# Replacements in a nanobody against RelE

The nanobody covers a mixed surface on RelE, an addiction module toxin from Amycolatopsis: hydrophobic side chains on the strands, bordered by parts of helices and by loops with several acidic residues. The structures and outcomes here are computed predictions, and measured binding could differ.

Target sequence: MAMRLQLTSGLQVLEEWAINAPQADRNVIYEALFAVADGSAFLIYDIFGDGRDPHQFIILVKHDLVIRIGLRRTDSSFEIGYIGALEQGSPAAVWAEDSDGS

Starting binder: EVQLLESGGGEVQPGGSLRLSCAASGFTISLGTVSWYRQAPGKQREWVSVILRTGSTEYAESVKGRFTISRDNAKNTLYLQMSSLRAEDTAVYYCAKLELYGYGGKIYPYNYWGQGTLVTVKP

A model of the two together, with the target as the first chain:
Amino acid sequence: MAMRLQLTSGLQVLEEWAINAPQADRNVIYEALFAVADGSAFLIYDIFGDGRDPHQFIILVKHDLVIRIGLRRTDSSFEIGYIGALEQGSPAAVWAEDSDGS
Amino acid sequence: EVQLLESGGGEVQPGGSLRLSCAASGFTISLGTVSWYRQAPGKQREWVSVILRTGSTEYAESVKGRFTISRDNAKNTLYLQMSSLRAEDTAVYYCAKLELYGYGGKIYPYNYWGQGTLVTVKP
């Protein structure tokens, strides 16, 4: 029923994160990624936009454990951009520095 | 605009119980990711509990088995039932609505916060 999505990049992100992750965290991350591939993640998880990029989504798996994915509807694929904890600090301060220098 | 108002704090003896409330406005609580945090004097604010949009709940290890998070969707209110209270639970308790923001390949929380309610557990 739901459109399946193929993982096209970012497997190394998962593998590197998993090396030191507790088994319980690995299990919930794998379940979330299967739900992305199955097309059901938006029905199950707390999902947030990634600012102004409509192709990027942040999936909250646990209180401090997230997956960032990029979706491409044209070929029904997704990429893993990040797995891990949330950053500390203010995004407004980061933006101010970036806009002045970069 | 998102607003959160905590209440129900007070003084309690060790082993006692309190129920905290957080009245939400500006969003539907069942569609948000809502949490309790606390901050003891001289310490950093720490996460206590979350209830996810699906209704799944999580707790910090220090409160697991003693605290229960819940929500009443008809009243648009978040609760924290605290039992078996200890001196180390003394803190200002805050409710929070989570937003997440991606920038520079990193993901930042941007919580909306309530004003807090003080819980004091006397020795």

Numbering is sequential along each chain, with no antibody scheme. At the start, the binder's CDR3 lies over target Phe48, Ile58, Leu60 and Leu86, while CDR1 and CDR2 meet target Asp46. Every replacement is in the binder, and each mutant is made from and compared with the current lead, initially the starting binder.

## Glu58Gly/Tyr101Val/Ile107Leu

Binder Glu58 hydrogen-bonds to target His63, Tyr101 touches target Pro91 and Trp95, and Ile107 sits among target Ile58, Arg68, Tyr82 and Leu86. Predicted affinity for this mutant is flagged sharply down. Its position on the target is too uncertain to assign contacts, and no single replacement can be blamed.

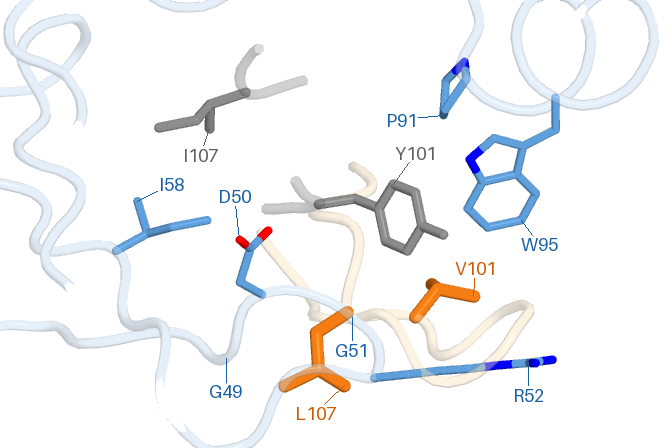
Ile107Leu and Tyr101Val overlaid on the earlier pose near target Ile58, Pro91 and Trp95, with old side chains gray, new ones orange and target residues blue. The close-ups each come from a single predicted structure, whose polar contacts are dashed; the description keeps to bonds found in a majority of the models.

## Val34Met

Val34, in CDR1, has no consistent contact with the target. With Val34Met, the modelled association seems to improve, and the mutant becomes the current lead. Methionine has no consistent contact either, but the backbone of binder Thr33 gains a hydrogen bond to target Asp46, while that of Arg53 loses one. Binder Leu52 moves from target Asp46 to Leu60 and Lys62, suggesting an indirect effect on how the loops settle.

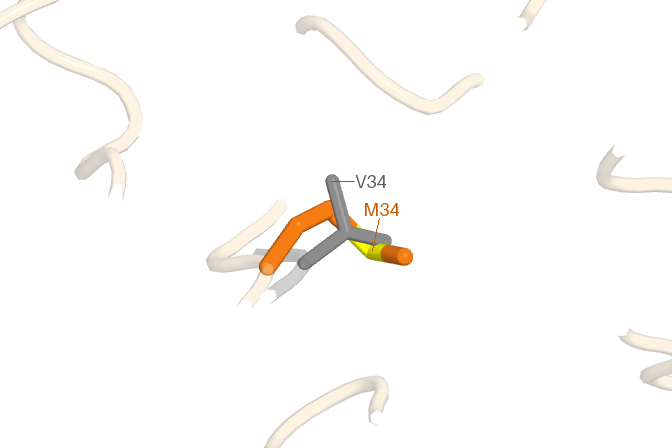
Val34Met, with no target residue near enough to draw.

## Tyr110Lys

Tyr110, in CDR3, lacks a regular target partner. If Tyr110Lys is tested, it is expected to come out level with the current lead, which stays. Lysine reaches target Trp95, but the contact appears to add little here.

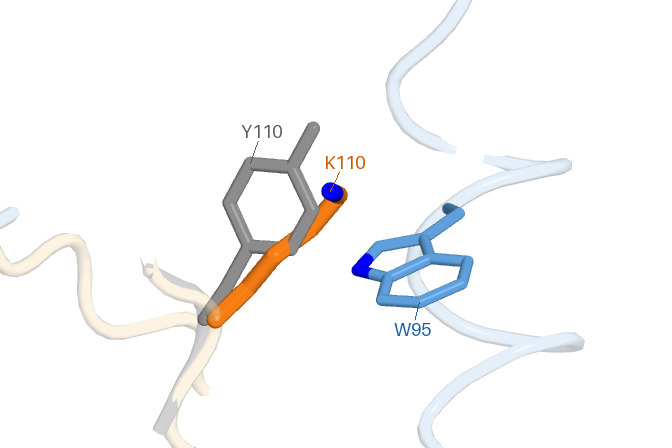
Tyr110Lys beside target Trp95.

## Tyr108Arg

Tyr108, in CDR3, rests against target Glu87 and Pro91. Predicted affinity is flat, and the replacement is not kept. Arginine touches target Ser90 and Trp95 instead, and binder Gly102 gains a backbone hydrogen bond with target Gly51, plausibly an even trade.

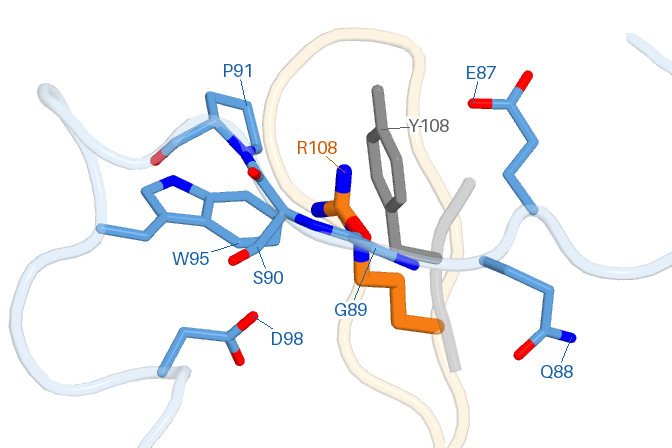
Tyr108Arg near target Glu87, Ser90, Pro91 and Trp95.

## Arg53Lys/Tyr103Val/Pro109Gln

Arg53, in CDR2, hydrogen-bonds to the target backbone at Phe42, Leu43 and Tyr45. In CDR3, Tyr103 touches target Val94 and Pro109 touches target Leu86. With these replacements, the modelled association seems to hold, and the current lead stays. Of those bonds, lysine keeps only the one to Phe42, while valine adds target Arg52 and glutamine retains Leu86. Gains and losses may cancel.

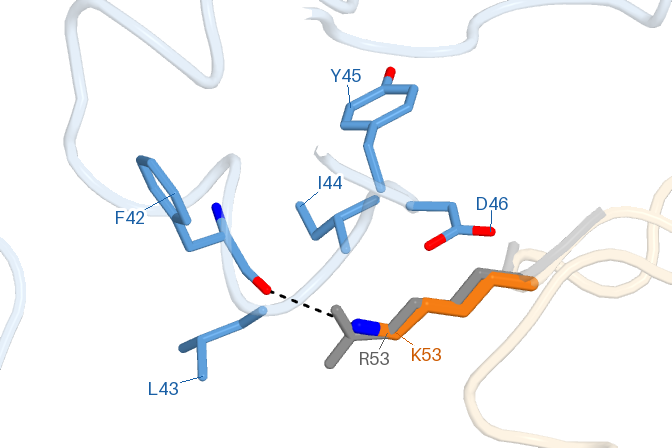
Arg53Lys beside target Phe42 through Asp46.

## Leu98Ile/Pro109Arg/Tyr110Lys

In CDR3, Leu98 contacts target Leu60, Pro109 contacts target Leu86, and Tyr110 has no stable partner. In a test, this mutant is expected to finish ahead of the current lead, and all three replacements are carried forward.

Binder Arg109 keeps target Leu86 while adding a salt bridge to Asp64 and a hydrogen bond to the His63 backbone. Binder Lys110 meets target Trp95, and Ile98 only grazes the surface. The new charge pair is a plausible explanation, though no mutant isolates it.

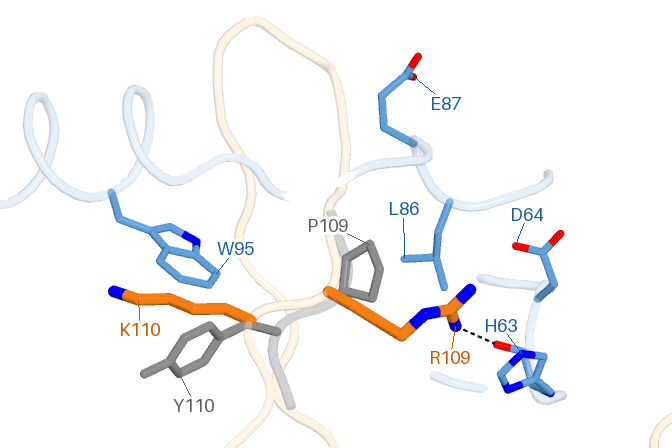
Pro109Arg and Tyr110Lys with target His63, Asp64, Leu86 and Trp95.

## Thr54Tyr

Thr54, in CDR2, lies against target Ile44 and Tyr45. Predicted affinity is flagged down, and the replacement is dropped. Tyrosine contacts target Leu43 and Ile44 and bonds to the Leu43 backbone. However, binder Thr33 loses its backbone bond to target Asp46 and its contact with Leu60, and binder Trp47 loses its bond to target His63. The bulky ring may displace the surrounding interface.

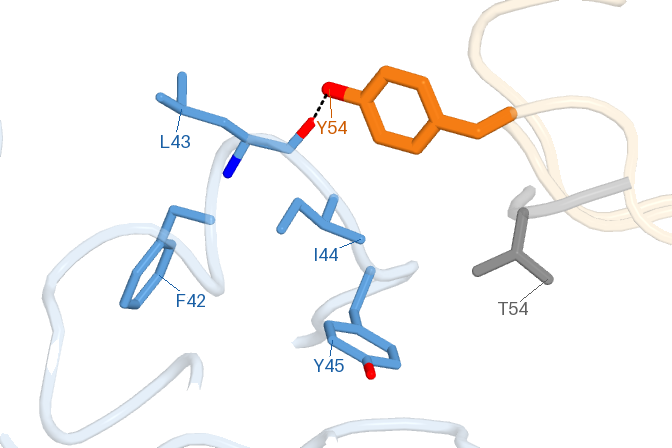
Thr54Tyr beside target Phe42 through Tyr45.

## Ile107Val

Ile107, in CDR3, nestles against target Ile58, Tyr82 and Leu86 and pairs backbones with Glu87. With Ile107Val, the computed association seems unchanged, so isoleucine stays. Valine preserves the backbone bond and touches target Ile58 and Val66, which may compensate for its smaller size.

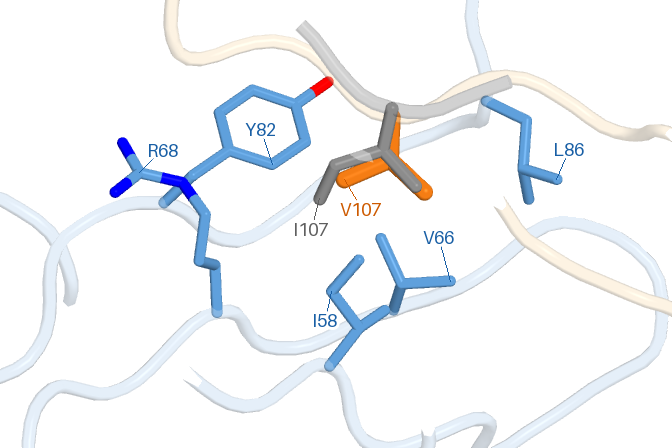
Ile107Val among target Ile58, Val66, Arg68, Tyr82 and Leu86.

## Gly32Glu

Gly32, in CDR1, just brushes target Asp46. If tested, Gly32Glu is predicted to fall far behind the current lead, so glycine stays. Glutamate finds no lasting partner, and binder Thr33 and Trp47 lose the same contacts as with Thr54Tyr. Added bulk and negative charge beside an aspartate are likely causes.

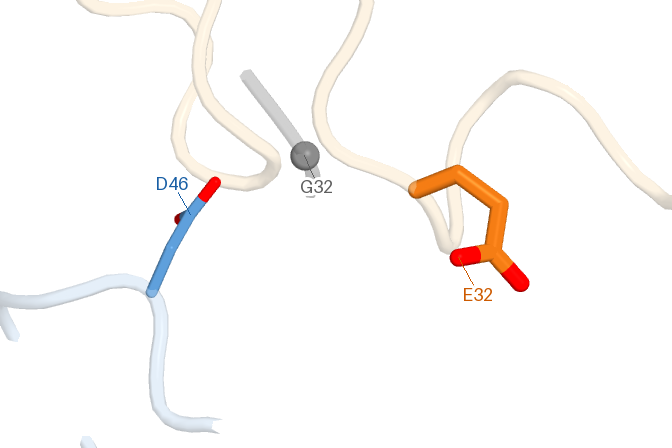
Gly32Glu near target Asp46.

## Arg53Ser

Binder Arg53 bonds to the target backbone at Phe42, Leu43 and Tyr45 and leans on Tyr45 and Asp46. Predicted affinity is steeply down, and arginine stays. Serine hydrogen-bonds to target Asp46 but appears too short to reach arginine's backbone partners. The same losses at binder Thr33 and Trp47 recur.

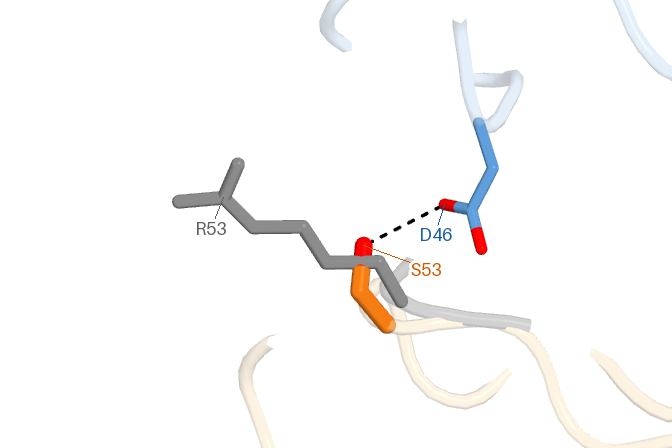
Arg53Ser near target Asp46, with the old binder overlaid on the new pose.

## Gly102Ala

Gly102, in CDR3, makes glancing contact with target Asp50 and Ile58. With Gly102Ala, the modelled association seems to hold, leaving the current lead in place. Alanine rests on Asp50, where a methyl group probably fits but offers little to a charged residue.

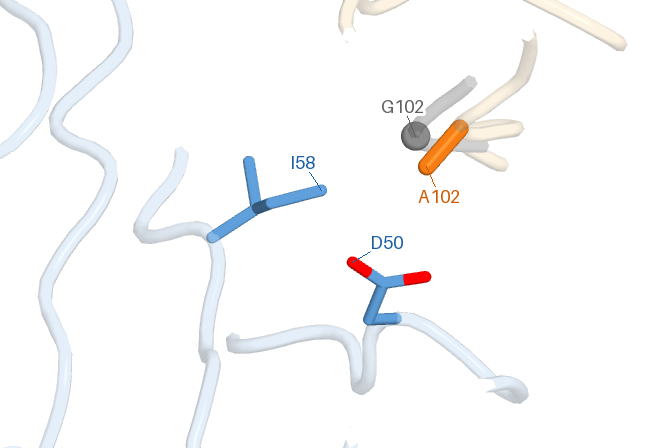
Gly102Ala beside target Asp50 and Ile58.

## Asn111Tyr

Asn111, late in CDR3, makes no persistent target contact. Put to a test, Asn111Tyr is expected to come out ahead, and it becomes the current lead. Tyrosine also lacks a persistent partner, but binder Tyr101 gains a hydrogen bond to target Ser90. The benefit may come through loop shape, though the contacts do not establish this.

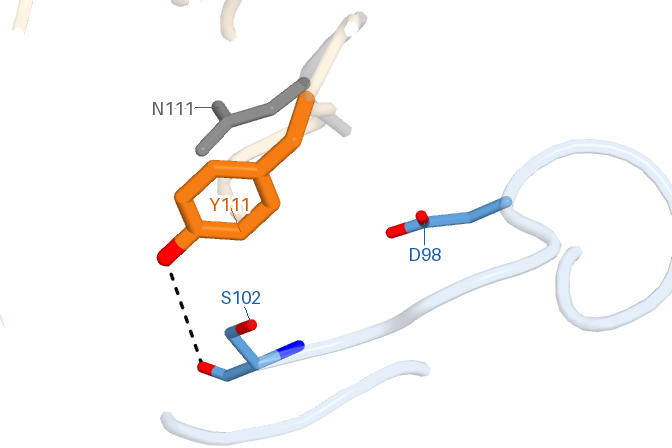
Asn111Tyr with target Asp98 and Ser102.

## Leu31His

Leu31, in CDR1, skims target Asp46. Predicted affinity is flat, and leucine stays. Histidine makes equally faint contact, suggesting a peripheral position. Binder Tyr101 loses its bond to target Ser90 without evident cost, so that bond is probably not decisive.

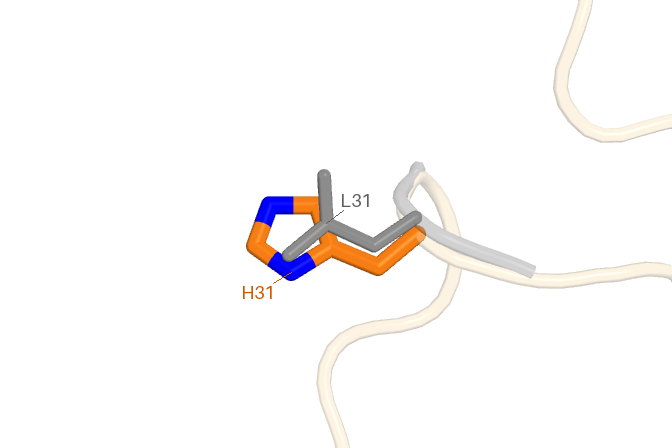
Leu31His, with no target residue within drawing range.

## Arg53Val/Tyr103Lys/Lys110His

Binder Arg53 holds the target backbone, Tyr103 covers target Pro91, Ala93 and Val94, and Lys110 now has no regular partner. With these replacements, the modelled association seems to deteriorate greatly, and none is kept. Valine touches only target Asp46, lysine grazes target Asp98, and histidine remains unengaged. Losing arginine's bonds fits the Arg53Ser result, but the other replacements may contribute.

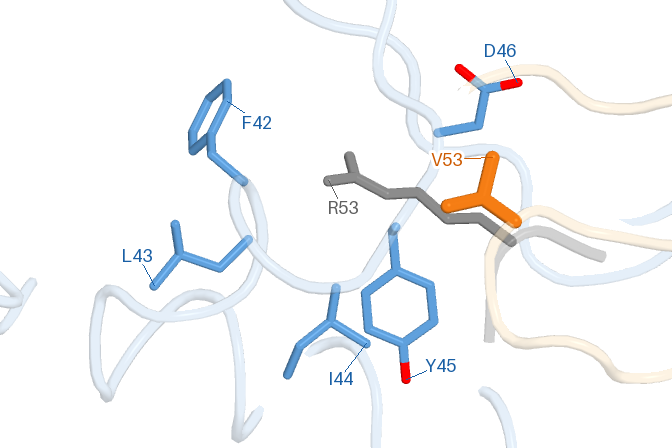
Arg53Val beside target Phe42 through Asp46.

## Leu31Lys/Leu100Gln/Tyr101Phe

Binder Leu31 skims target Asp46, while Leu100 sits among target Phe48, Ile58, Leu60 and Leu86. Binder Tyr101 bonds to target Ser90 and touches Val94. If tested, this mutant is predicted to trail far behind the current lead, and it is dropped.

The binder shifts and its Thr33 loses hold of target Asp46 and Leu60. Glutamine retains only target Phe48, phenylalanine scarcely reaches that residue, and lysine has no stable contact. A polar amide on the hydrophobic patch is a likely cause, but its effect is not isolated.

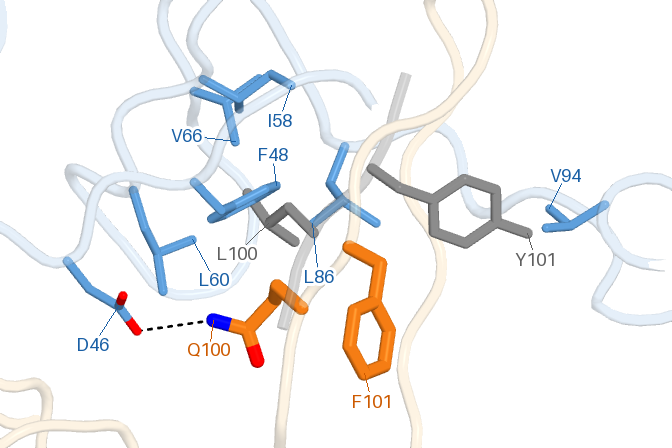
Leu100Gln and Tyr101Phe with target Phe48, Ile58, Leu60, Leu86 and Val94.

## Lys110Tyr

This replacement restores the starting residue where binder Lys110 has no consistent contact. Predicted affinity is flagged down, so lysine stays. Tyrosine meets target Pro91, while binder Tyr103 loses that contact and Tyr101 loses its bond to target Ser90. Since the opposite swap is neutral in an earlier lead, the preference probably depends on the changed CDR3 neighbours.

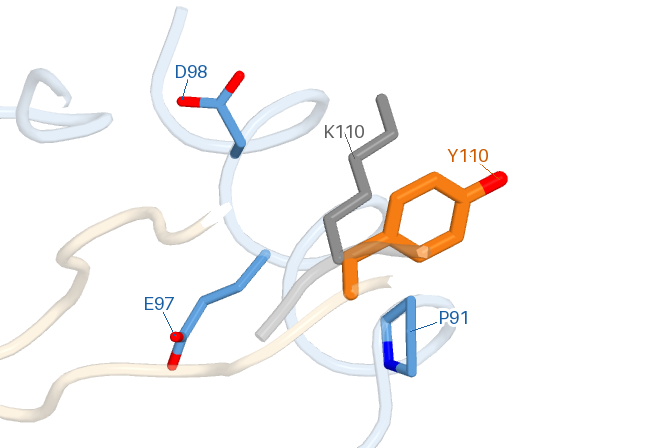
Lys110Tyr near target Pro91, Glu97 and Asp98.

## What this target wants from a binder

The best design carries Val34Met/Leu98Ile/Pro109Arg/Tyr110Lys/Asn111Tyr. It is predicted to bind far better than the starting binder, with a confidently modelled interface.

Final binder: EVQLLESGGGEVQPGGSLRLSCAASGFTISLGTMSWYRQAPGKQREWVSVILRTGSTEYAESVKGRFTISRDNAKNTLYLQMSSLRAEDTAVYYCAKIELYGYGGKIYRKYYWGQGTLVTVKP

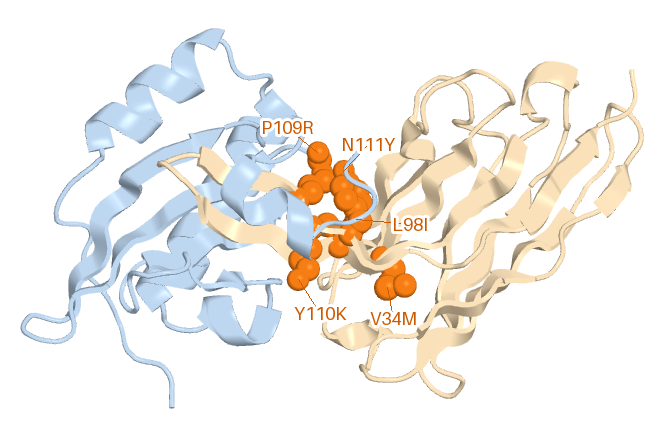
The final complex, with the target pale blue, the binder pale orange and side chains that differ from the start as orange spheres.

The predictions favor nonpolar side chains at binder positions 100 and 107, over the patch around target Phe48, Ile58, Leu60 and Leu86. Leucine serves at 100, and either isoleucine or valine at 107. Binder Tyr101, Tyr103 and Tyr108 cover the target stretch from Glu87 to Val94, with some tolerance at 103 and 108.

Around that patch, they favor a long hydrogen-bond donor at binder position 53, reaching the target backbone, and the combination that includes Arg109 opposite target Asp64. Binder Thr33 holds target Asp46, while binder Trp47 and Glu58 hold target His63. Binder Met34, Tyr111 and, in the final setting, Lys110 are preferred despite lacking steady contacts.

The predictions argue against glutamate at binder position 32, a short side chain at 53, a bulky ring at 54 and, less certainly, a polar residue at 100.